Scientist: The target is a tetratricopeptide repeat protein from an unclassified Marinobacter, possibly just one domain of it: MEAAAGDAEAQTDLALLFLDADKPDLGLHWLTLAADQGHPDAMHHLSKLYIQGSGTPQNDSLGLMWLAKAAALGHVIAGEQVTALTRFRKA

The starting antibody Fv, numbered sequentially along each chain, is: VH: QVQLQQWGAGLLKPSETLSLTCAVYGGSISEDYWSWIRQPPGKGLEWIGEINHNEPPNYNPSLKSRVTISVDTSKNQFSLKLSSVTAADTAVYYCARSVRTESISGIDNWGQGTLVTVSS VL: DVVMTQSPLSLPVTPGEPASISCRSSQSLLNSSELNALDWYLQKPGQSPQLLIYLASFRASGVPDRFSGSGSGTDFTLKISRVEAEDVGVYYCMQGLQLPLTFGQGTKVEIK

Modelled complex:
């Protein structure tokens, strides 16, 4: 109900239910809508789907883009992940 | 980008001290962790230890009593000494750069390797 | 020490076919930042090892996209979608969560 009305928190919650039900293509859809609204947790989850190739073909570049956006908005785990990846990619 | 060149004596007698040096090009030895890894002929890889110039070195407990790793920042080099060698220490020895994040280590650049043979 | 177990230890392949290598750790390699401290190396004949995959799934610079890594916790897989002749060598997994850093036994990939 709230997800269909465009509430980003509700869209994220709905996406996680689809992921728990092993329906990652539907999870991707709802996470994309929430992430496009700037929801940091949705961005972080979306990045994982792209990096894993879950519900979508694997796309590291797109996954890292969403991860960096989540980190820039203060998502703590995403920030730690960006730091680690930056050190490895400098090699 | 970072390149490692290593050298040292390749033939030792039992009880001698293995001594290898690794020079770092294209980067500063002060900024990273620097490791030694060895590989007996036809066998797998064994991490020997690592050093960062600001910290005490970390050694594999299996070798700790015989290993010294040192850094010379003025020469941009680091070294390995392994005392009291036996035939079991015959291996190709690699220097390498280690990437360290908070709780994760990785090895991203490897030197060319030096075969060290301990005669019987 | 964290024990790393690879299988198979020998993997003869036909060029153009897929290949898959398994690596299992004696304890979880997942850290508090939800990263897996698992790297893959390729040692081509007569060469030093080179980093292939880091943090379970990220390709190192210059590594072709036919290589992919997956897995989490204790079970990891390296896949080559279509093996080429230049892919022969020994593949090693390595855990980077605890010192000493430890490697799997290696998987020798060769053309049959």
């Amino acid at each position: 109900m709230e997800a269909a009305a465009g509430d980003a928190e509700a869209q994220t919650d709905l996406a996680l239910l689809f992921l728990d039900a092993d329906k990652p293509d539907l999870g991707l859809h709802w996470l994309t809508l929430a992430a496009d609204q700037g929801h940091p947790d949705a961005m972080h989850h979306l990045s994982k789907l792209y990096i894993q190739g879950s519900g979508t073909p694997q796309n590291d570049s797109l996954g890292l883009m969403w991860l960096a956006k989540a980190a820039a908005l203060g998502h703590v785990i995403a920030g730690e992940q960006v730091t680690a990846l930056t050190r490895f990619r400098k090699a | 980008q970072v390149q490692l060149q290593q050298w040292g004596a390749g033939l030792l007698k039992p009880s001698e001290t293995l001594s290898l040096t690794c020079a770092v090009y294209g980067g500063s030895i002060s900024e990273d962790y620097w490791s030694w890894i060895r590989q007996p002929p036809g066998k797998g890889l064994e991490w020997i230890g690592e050093i960062n110039h600001n910290e005490p070195p970390n050694y594999n407990p299996s070798l700790k009593s015989r290993v010294t790793i040192s850094v010379d920042t003025s020469k941009n080099q680091f070294s390995l000494k392994l005392s009291s060698v036996t035939a079991a220490d015959t291996a190709v020895y690699y220097c390498a750069r280690s990437v360290r994040t908070e709780s994760i280590s990785g090895i991203d650049n490897w030197g060319q390797g030096t075969l060290v043979t301990v005669s019987s | 020490d964290v024990v790393m177990t690879q299988s198979p230890l020998s993997l003869p392949v036909t060029p153009g076919e897929p290949a898959s290598i398994s690596c299992r750790s004696s304890q979880s390699l997942l850290n508090s930042s939800e990263l897996n401290a698992l790297d893959w190396y390729l040692q081509k004949p007569g060469q030093s090892p080179q980093l292939l995959i880091y943090l379970a799934s990220f390709r190192a610079s210059g590594v072709p996209d036919r290589f992919s890594g997956s897995g989490s916790g204790t079970d990891f897989t390296l896949k080559i979608s279509r093996v080429e002749a230049e892919d022969v060598g020994v593949y090693y997994c390595m855990q980077g969560l605890q010192l000493p850093l430890t490697f799997g036994q290696g998987t020798k990939v060769e053309i049959k």

All structures and changes in binding here are computed predictions, with no measurement to confirm them.

What does VH V99F do in CDR-H3?

Colleague: It underperforms the starting design in silico. Valine lies against target R87 and F88, while phenylalanine meets A84 and R87. VH I104 also loses F88, suggesting that the larger ring disturbs the surrounding fit.

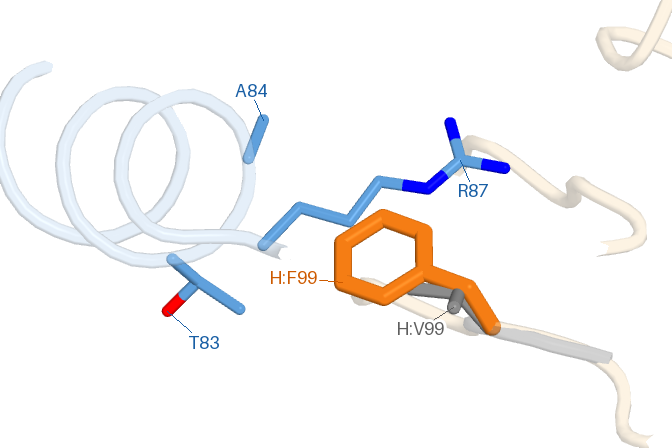
VH V99F near target T83, A84 and R87, with the old binder overlaid on the new pose; old side chains are gray, new ones orange and target residues blue. Only one of the repeated predictions is pictured each time, with dashes for its possible hydrogen bonds; the description keeps to bonds found in a majority of the models.

Scientist: And VH I104W+S105T+D108F, in the same loop?

Colleague: That is predicted to be very harmful. Originally VH I104 touches target F88, VH S105 grazes it and VH D108 meets target A91. The mutant has no reliable pose. Two added aromatics may crowd the loop, but no single substitution can be blamed.

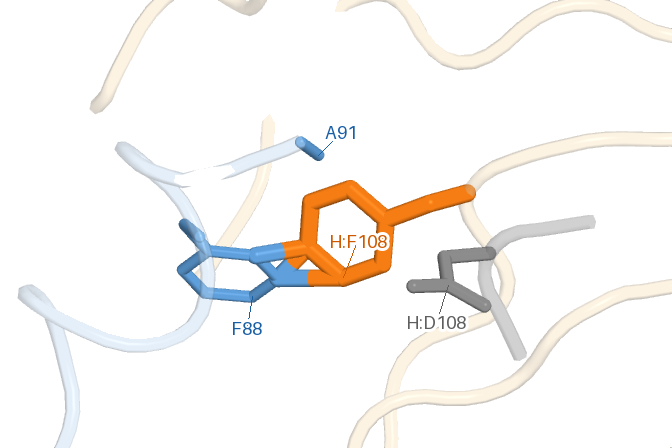
VH D108F with target F88 and A91.

Scientist: What about VL S57D in CDR-L2?

Colleague: It is predicted to be harmless, without helping. Serine only brushes target I51 and Q58. Aspartate rests against I51, but VL L55 loses target L85. The starting design remains the reference.

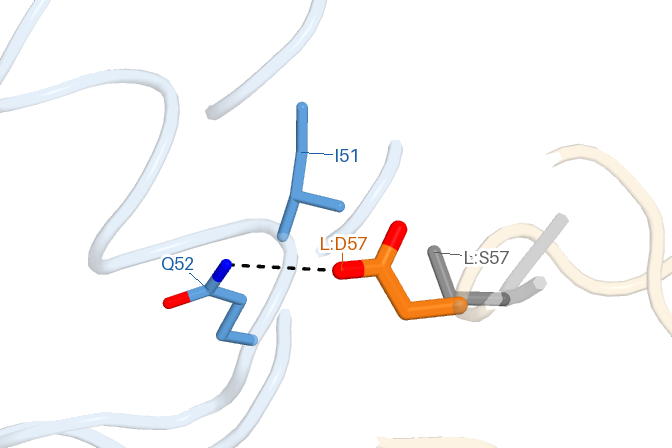
VL S57D with target I51 and Q52.

Scientist: And VL S57Y?

Colleague: This mutant outperforms in silico and becomes the reference. Tyrosine lies against target I51 and Q52, and neighboring VL F58 gains target L64. The broad ring probably covers helix surface that serine cannot reach.

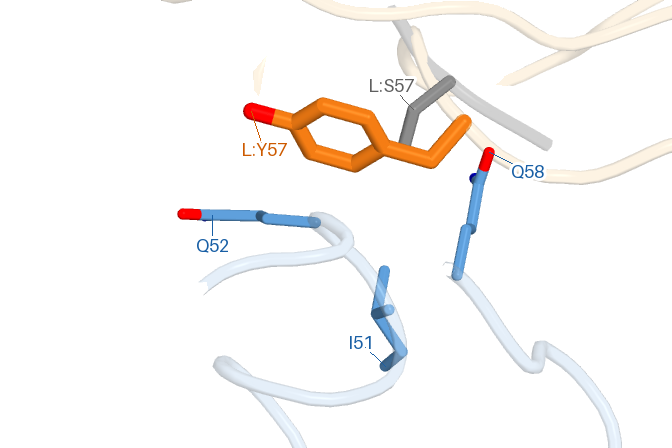
VL S57Y with target I51, Q52 and Q58.

Scientist: How does VL F58I+R59N fare next door?

Colleague: The pair is predicted to be harmful. VL F58 touches target I51, L64 and L85, whereas isoleucine keeps only L85. At VL 59, a salt bridge to target D60 becomes a backbone hydrogen bond. VH D32 also loses its salt bridge to target R87. Any of these losses could contribute.

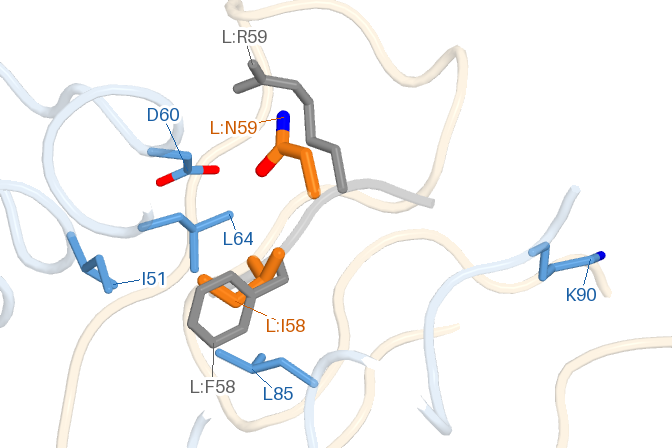
VL F58I+R59N with target I51, D60, L64, L85 and K90.

Scientist: What happens with VH E102K+VL F58S?

Colleague: It is predicted to be helpful, and both substitutions enter the reference. VH E102 has no steady partner, but lysine forms a salt bridge with target E80, plausibly replacing repulsion with attraction. Serine at VL 58 trades the ring's hydrophobic contacts for a hydrogen bond to target D60, while VL R59 loses its bridge there. Which substitution drives the gain is unresolved.

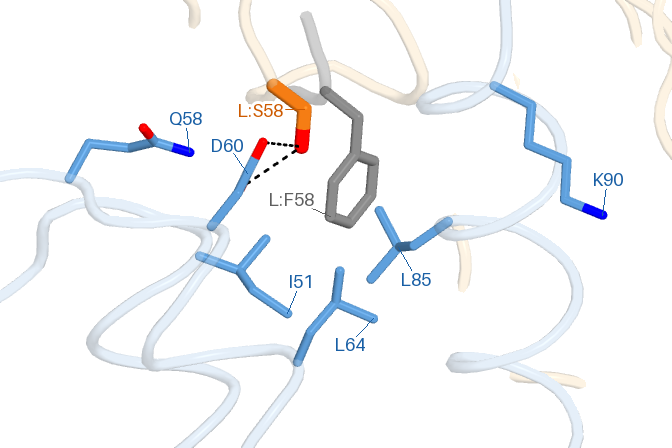
VL F58S with target I51, Q58, D60, L64, L85 and K90.

Scientist: And VH D32A+VL Y57Q?

Colleague: In silico it underperforms by a wide margin, and no dependable pose emerges. Alanine cannot make the salt bridge from VH D32, in CDR-H1, to target R87. Glutamine lacks the ring that covers target I51 and Q52. Either loss might be responsible.

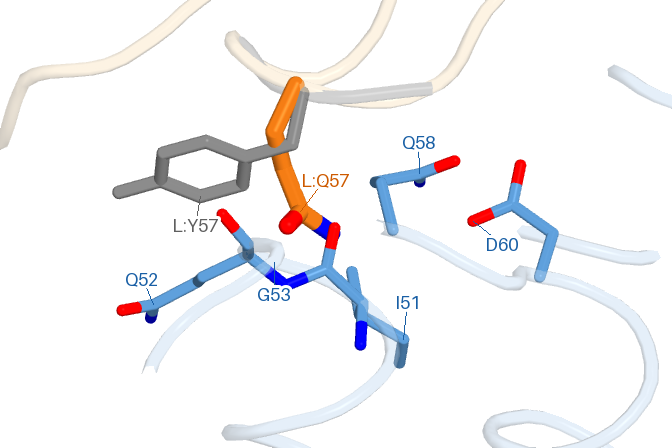
VL Y57Q, overlaid on the earlier design's pose, with target I51, Q52, G53, Q58 and D60.

Scientist: What of VH R97Q+D108G+VL S33V?

Colleague: The trio outperforms in silico and is carried forward. Both CDR-H3 positions largely withdraw from target A91, and VH Q1 now touches that residue and hydrogen-bonds to its backbone. In CDR-L1, valine gives up serine's hydrogen bond to target E80 but stays against it, keeps the backbone bond to Q81 and adds I77, a fitting hydrophobic partner. VL D39 also gains target F88. The credit belongs to the set.

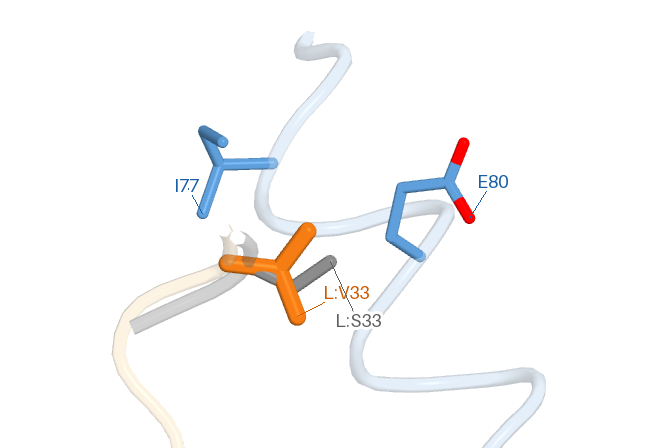
VL S33V with target I77 and E80.

Scientist: What does VL Y57I+R59K do?

Colleague: The prediction is that it is very harmful, which the local contacts don't explain. Isoleucine keeps tyrosine's contacts with target I51, Q52 and Q58, and lysine, like arginine, only skims Q58 and D60. Farther away, VH Q1 loses target A91 and VH D32 loses target R87, hinting at a shifted fit.

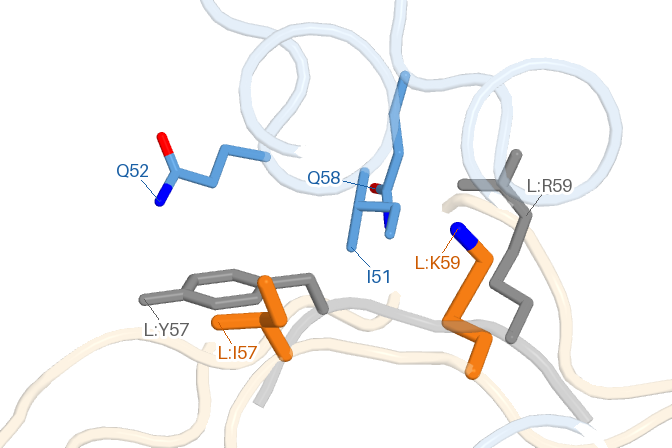
VL Y57I+R59K with target I51, Q52 and Q58.

Scientist: And VH G108F?

Colleague: It underperforms the reference in silico. Phenylalanine presses against target A91, which glycine hardly reaches, but VH Q1 loses its hydrogen bond there and VH T101 loses target R87. The added bulk seems to displace more useful contacts.

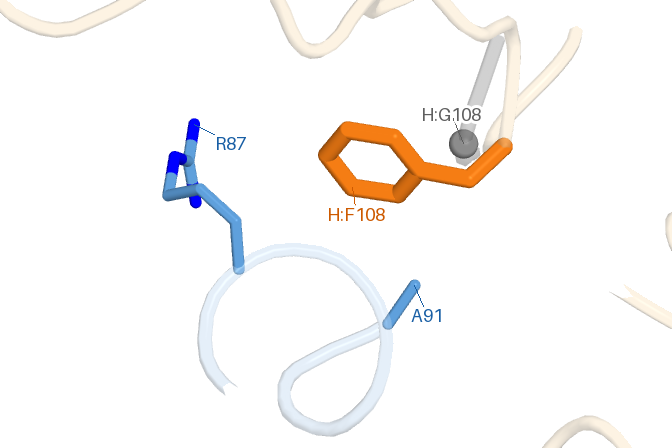
VH G108F with target R87 and A91.

Scientist: What about VL Y57S, restoring the original residue?

Colleague: The reversion is predicted to be strongly harmful. Serine keeps the backbone hydrogen bond to target Q58 but loses I51 and Q52. The links from VL S58 to target D60 and VH D32 to target R87 also disappear. New hydrogen bonds from VL R59 apparently cannot make up for the ring.

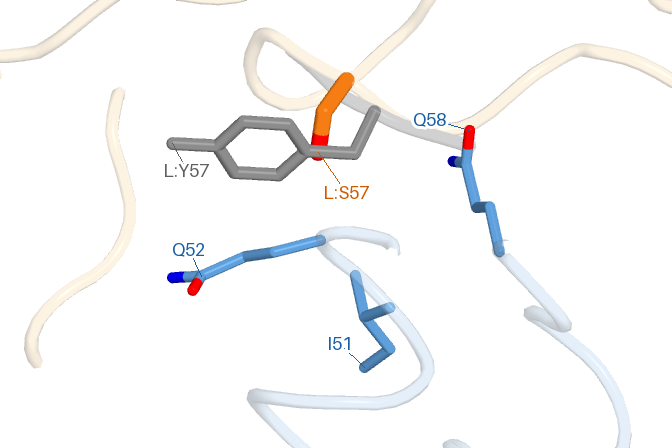
VL Y57S with target I51, Q52 and Q58.

Scientist: How about VH G108W+VL L55V+Y57L?

Colleague: This mutant badly underperforms in silico. Tryptophan reaches target R87, F88 and A91, yet VH Q1 no longer rests against A91. Shortening VL L55 to valine loses target A84 and F88, leaving L85. Leucine at VL 57 keeps tyrosine's partners. Crowding and lost hydrophobic contact may both contribute.

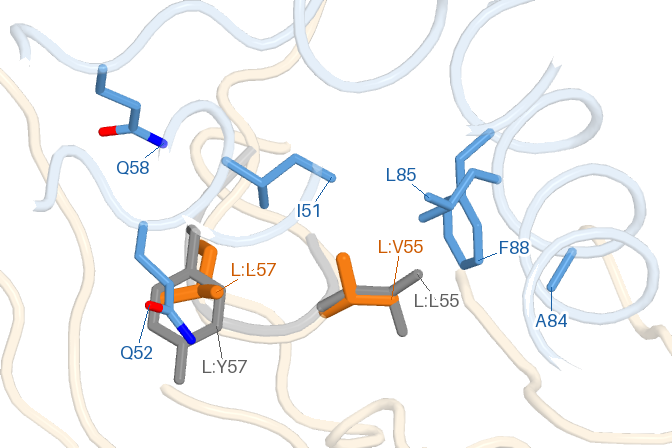
VL L55V+Y57L with target I51, Q52, Q58, A84, L85 and F88.

Scientist: And VL Y54R+Y57L?

Colleague: Together they are predicted to be very harmful, leaving no trustworthy pose. The framework residue VL Y54 lies against target L85 and F88, a hydrophobic patch that probably suits arginine poorly. The ring over target I51 and Q52 goes too, so the effects cannot be separated.

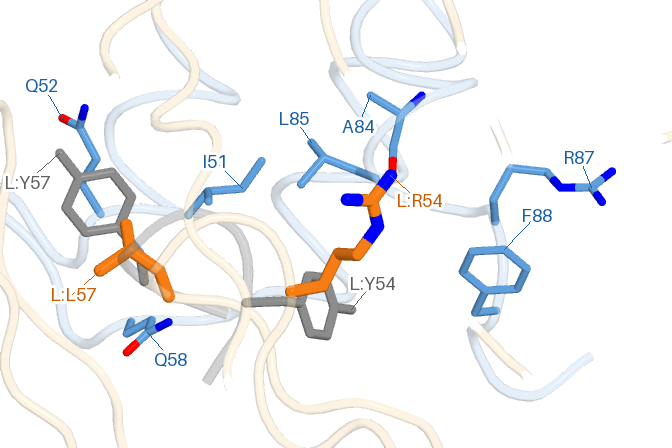
VL Y54R+Y57L with target I51, Q52, Q58, A84, L85, R87 and F88.

Scientist: What does VH V99E do?

Colleague: It underperforms sharply in silico. Glutamate keeps valine's contacts with target R87 and F88 and adds a backbone hydrogen bond to R87. However, it forms no salt bridge, and VH D32 and T101 both lose R87. Given the phenylalanine result, this position seems to prefer a compact nonpolar side chain.

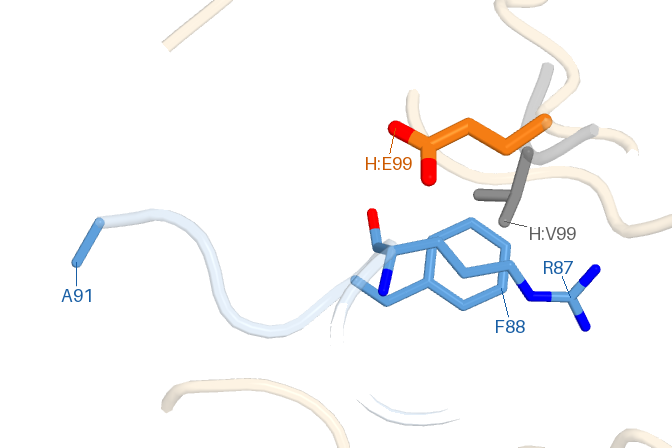
VH V99E with target R87, F88 and A91.

Scientist: And VL Y57N?

Colleague: That is predicted to be highly harmful. Asparagine holds none of tyrosine's contacts with target I51, Q52 and Q58, and VL S58 and VH D32 lose their partners. As with serine, a small polar side chain appears unable to anchor this loop.

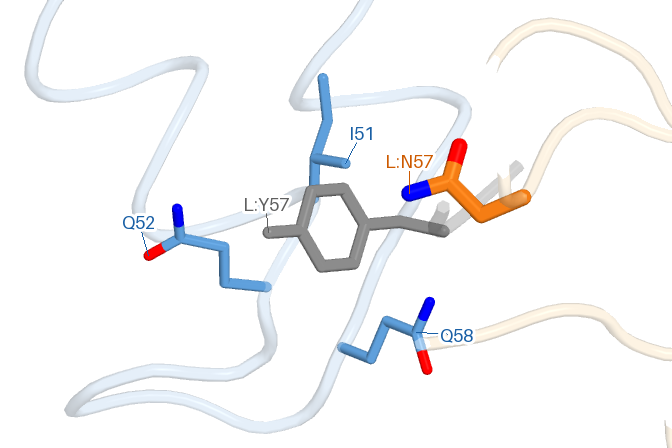
VL Y57N with target I51, Q52 and Q58.

Scientist: Which design comes out best overall?

Colleague: The reference carrying VH R97Q+E102K+D108G and VL S33V+S57Y+F58S. It far outperforms the start in silico, with a confidently modelled interface: VH: QVQLQQWGAGLLKPSETLSLTCAVYGGSISEDYWSWIRQPPGKGLEWIGEINHNEPPNYNPSLKSRVTISVDTSKNQFSLKLSSVTAADTAVYYCAQSVRTKSISGIGNWGQGTLVTVSS VL: DVVMTQSPLSLPVTPGEPASISCRSSQSLLNSVELNALDWYLQKPGQSPQLLIYLAYSRASGVPDRFSGSGSGTDFTLKISRVEAEDVGVYYCMQGLQLPLTFGQGTKVEIK

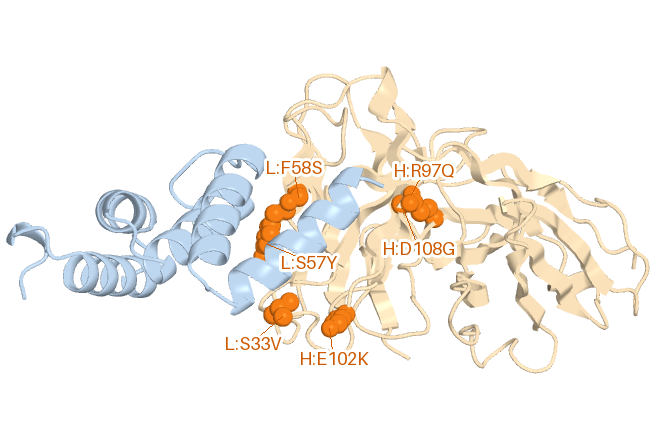
The final complex, with the target pale blue, the binder pale orange and side chains that differ from the start as orange spheres.

Scientist: So what does this target want from a binder?

Colleague: The predictions favor hydrophobic cover over target A84, L85 and F88, supplied by VL L51, Y54 and L55 and VH V99, T101 and I104. They also favor tyrosine at VL 57 against target I51 and Q52, the only substitution that helps when tried alone.

Around that core, the best model pairs the acidic VH D32 with target R87 and VL E34 with target K48. VL S58 hydrogen-bonds to target D60, VL V33 meets target I77, and glycine at VH 108 seems to leave room for VH Q1 at target A91. VH K102 belongs to a helpful pair, but its bridge to target E80 does not persist in that model.

The predictions argue against bulk or negative charge at VH 99, large aromatics at VH 108, and replacing VL Y57. Mutants that lose the VH D32 salt bridge consistently underperform, so a new contact is worth little if it unsettles the existing ones.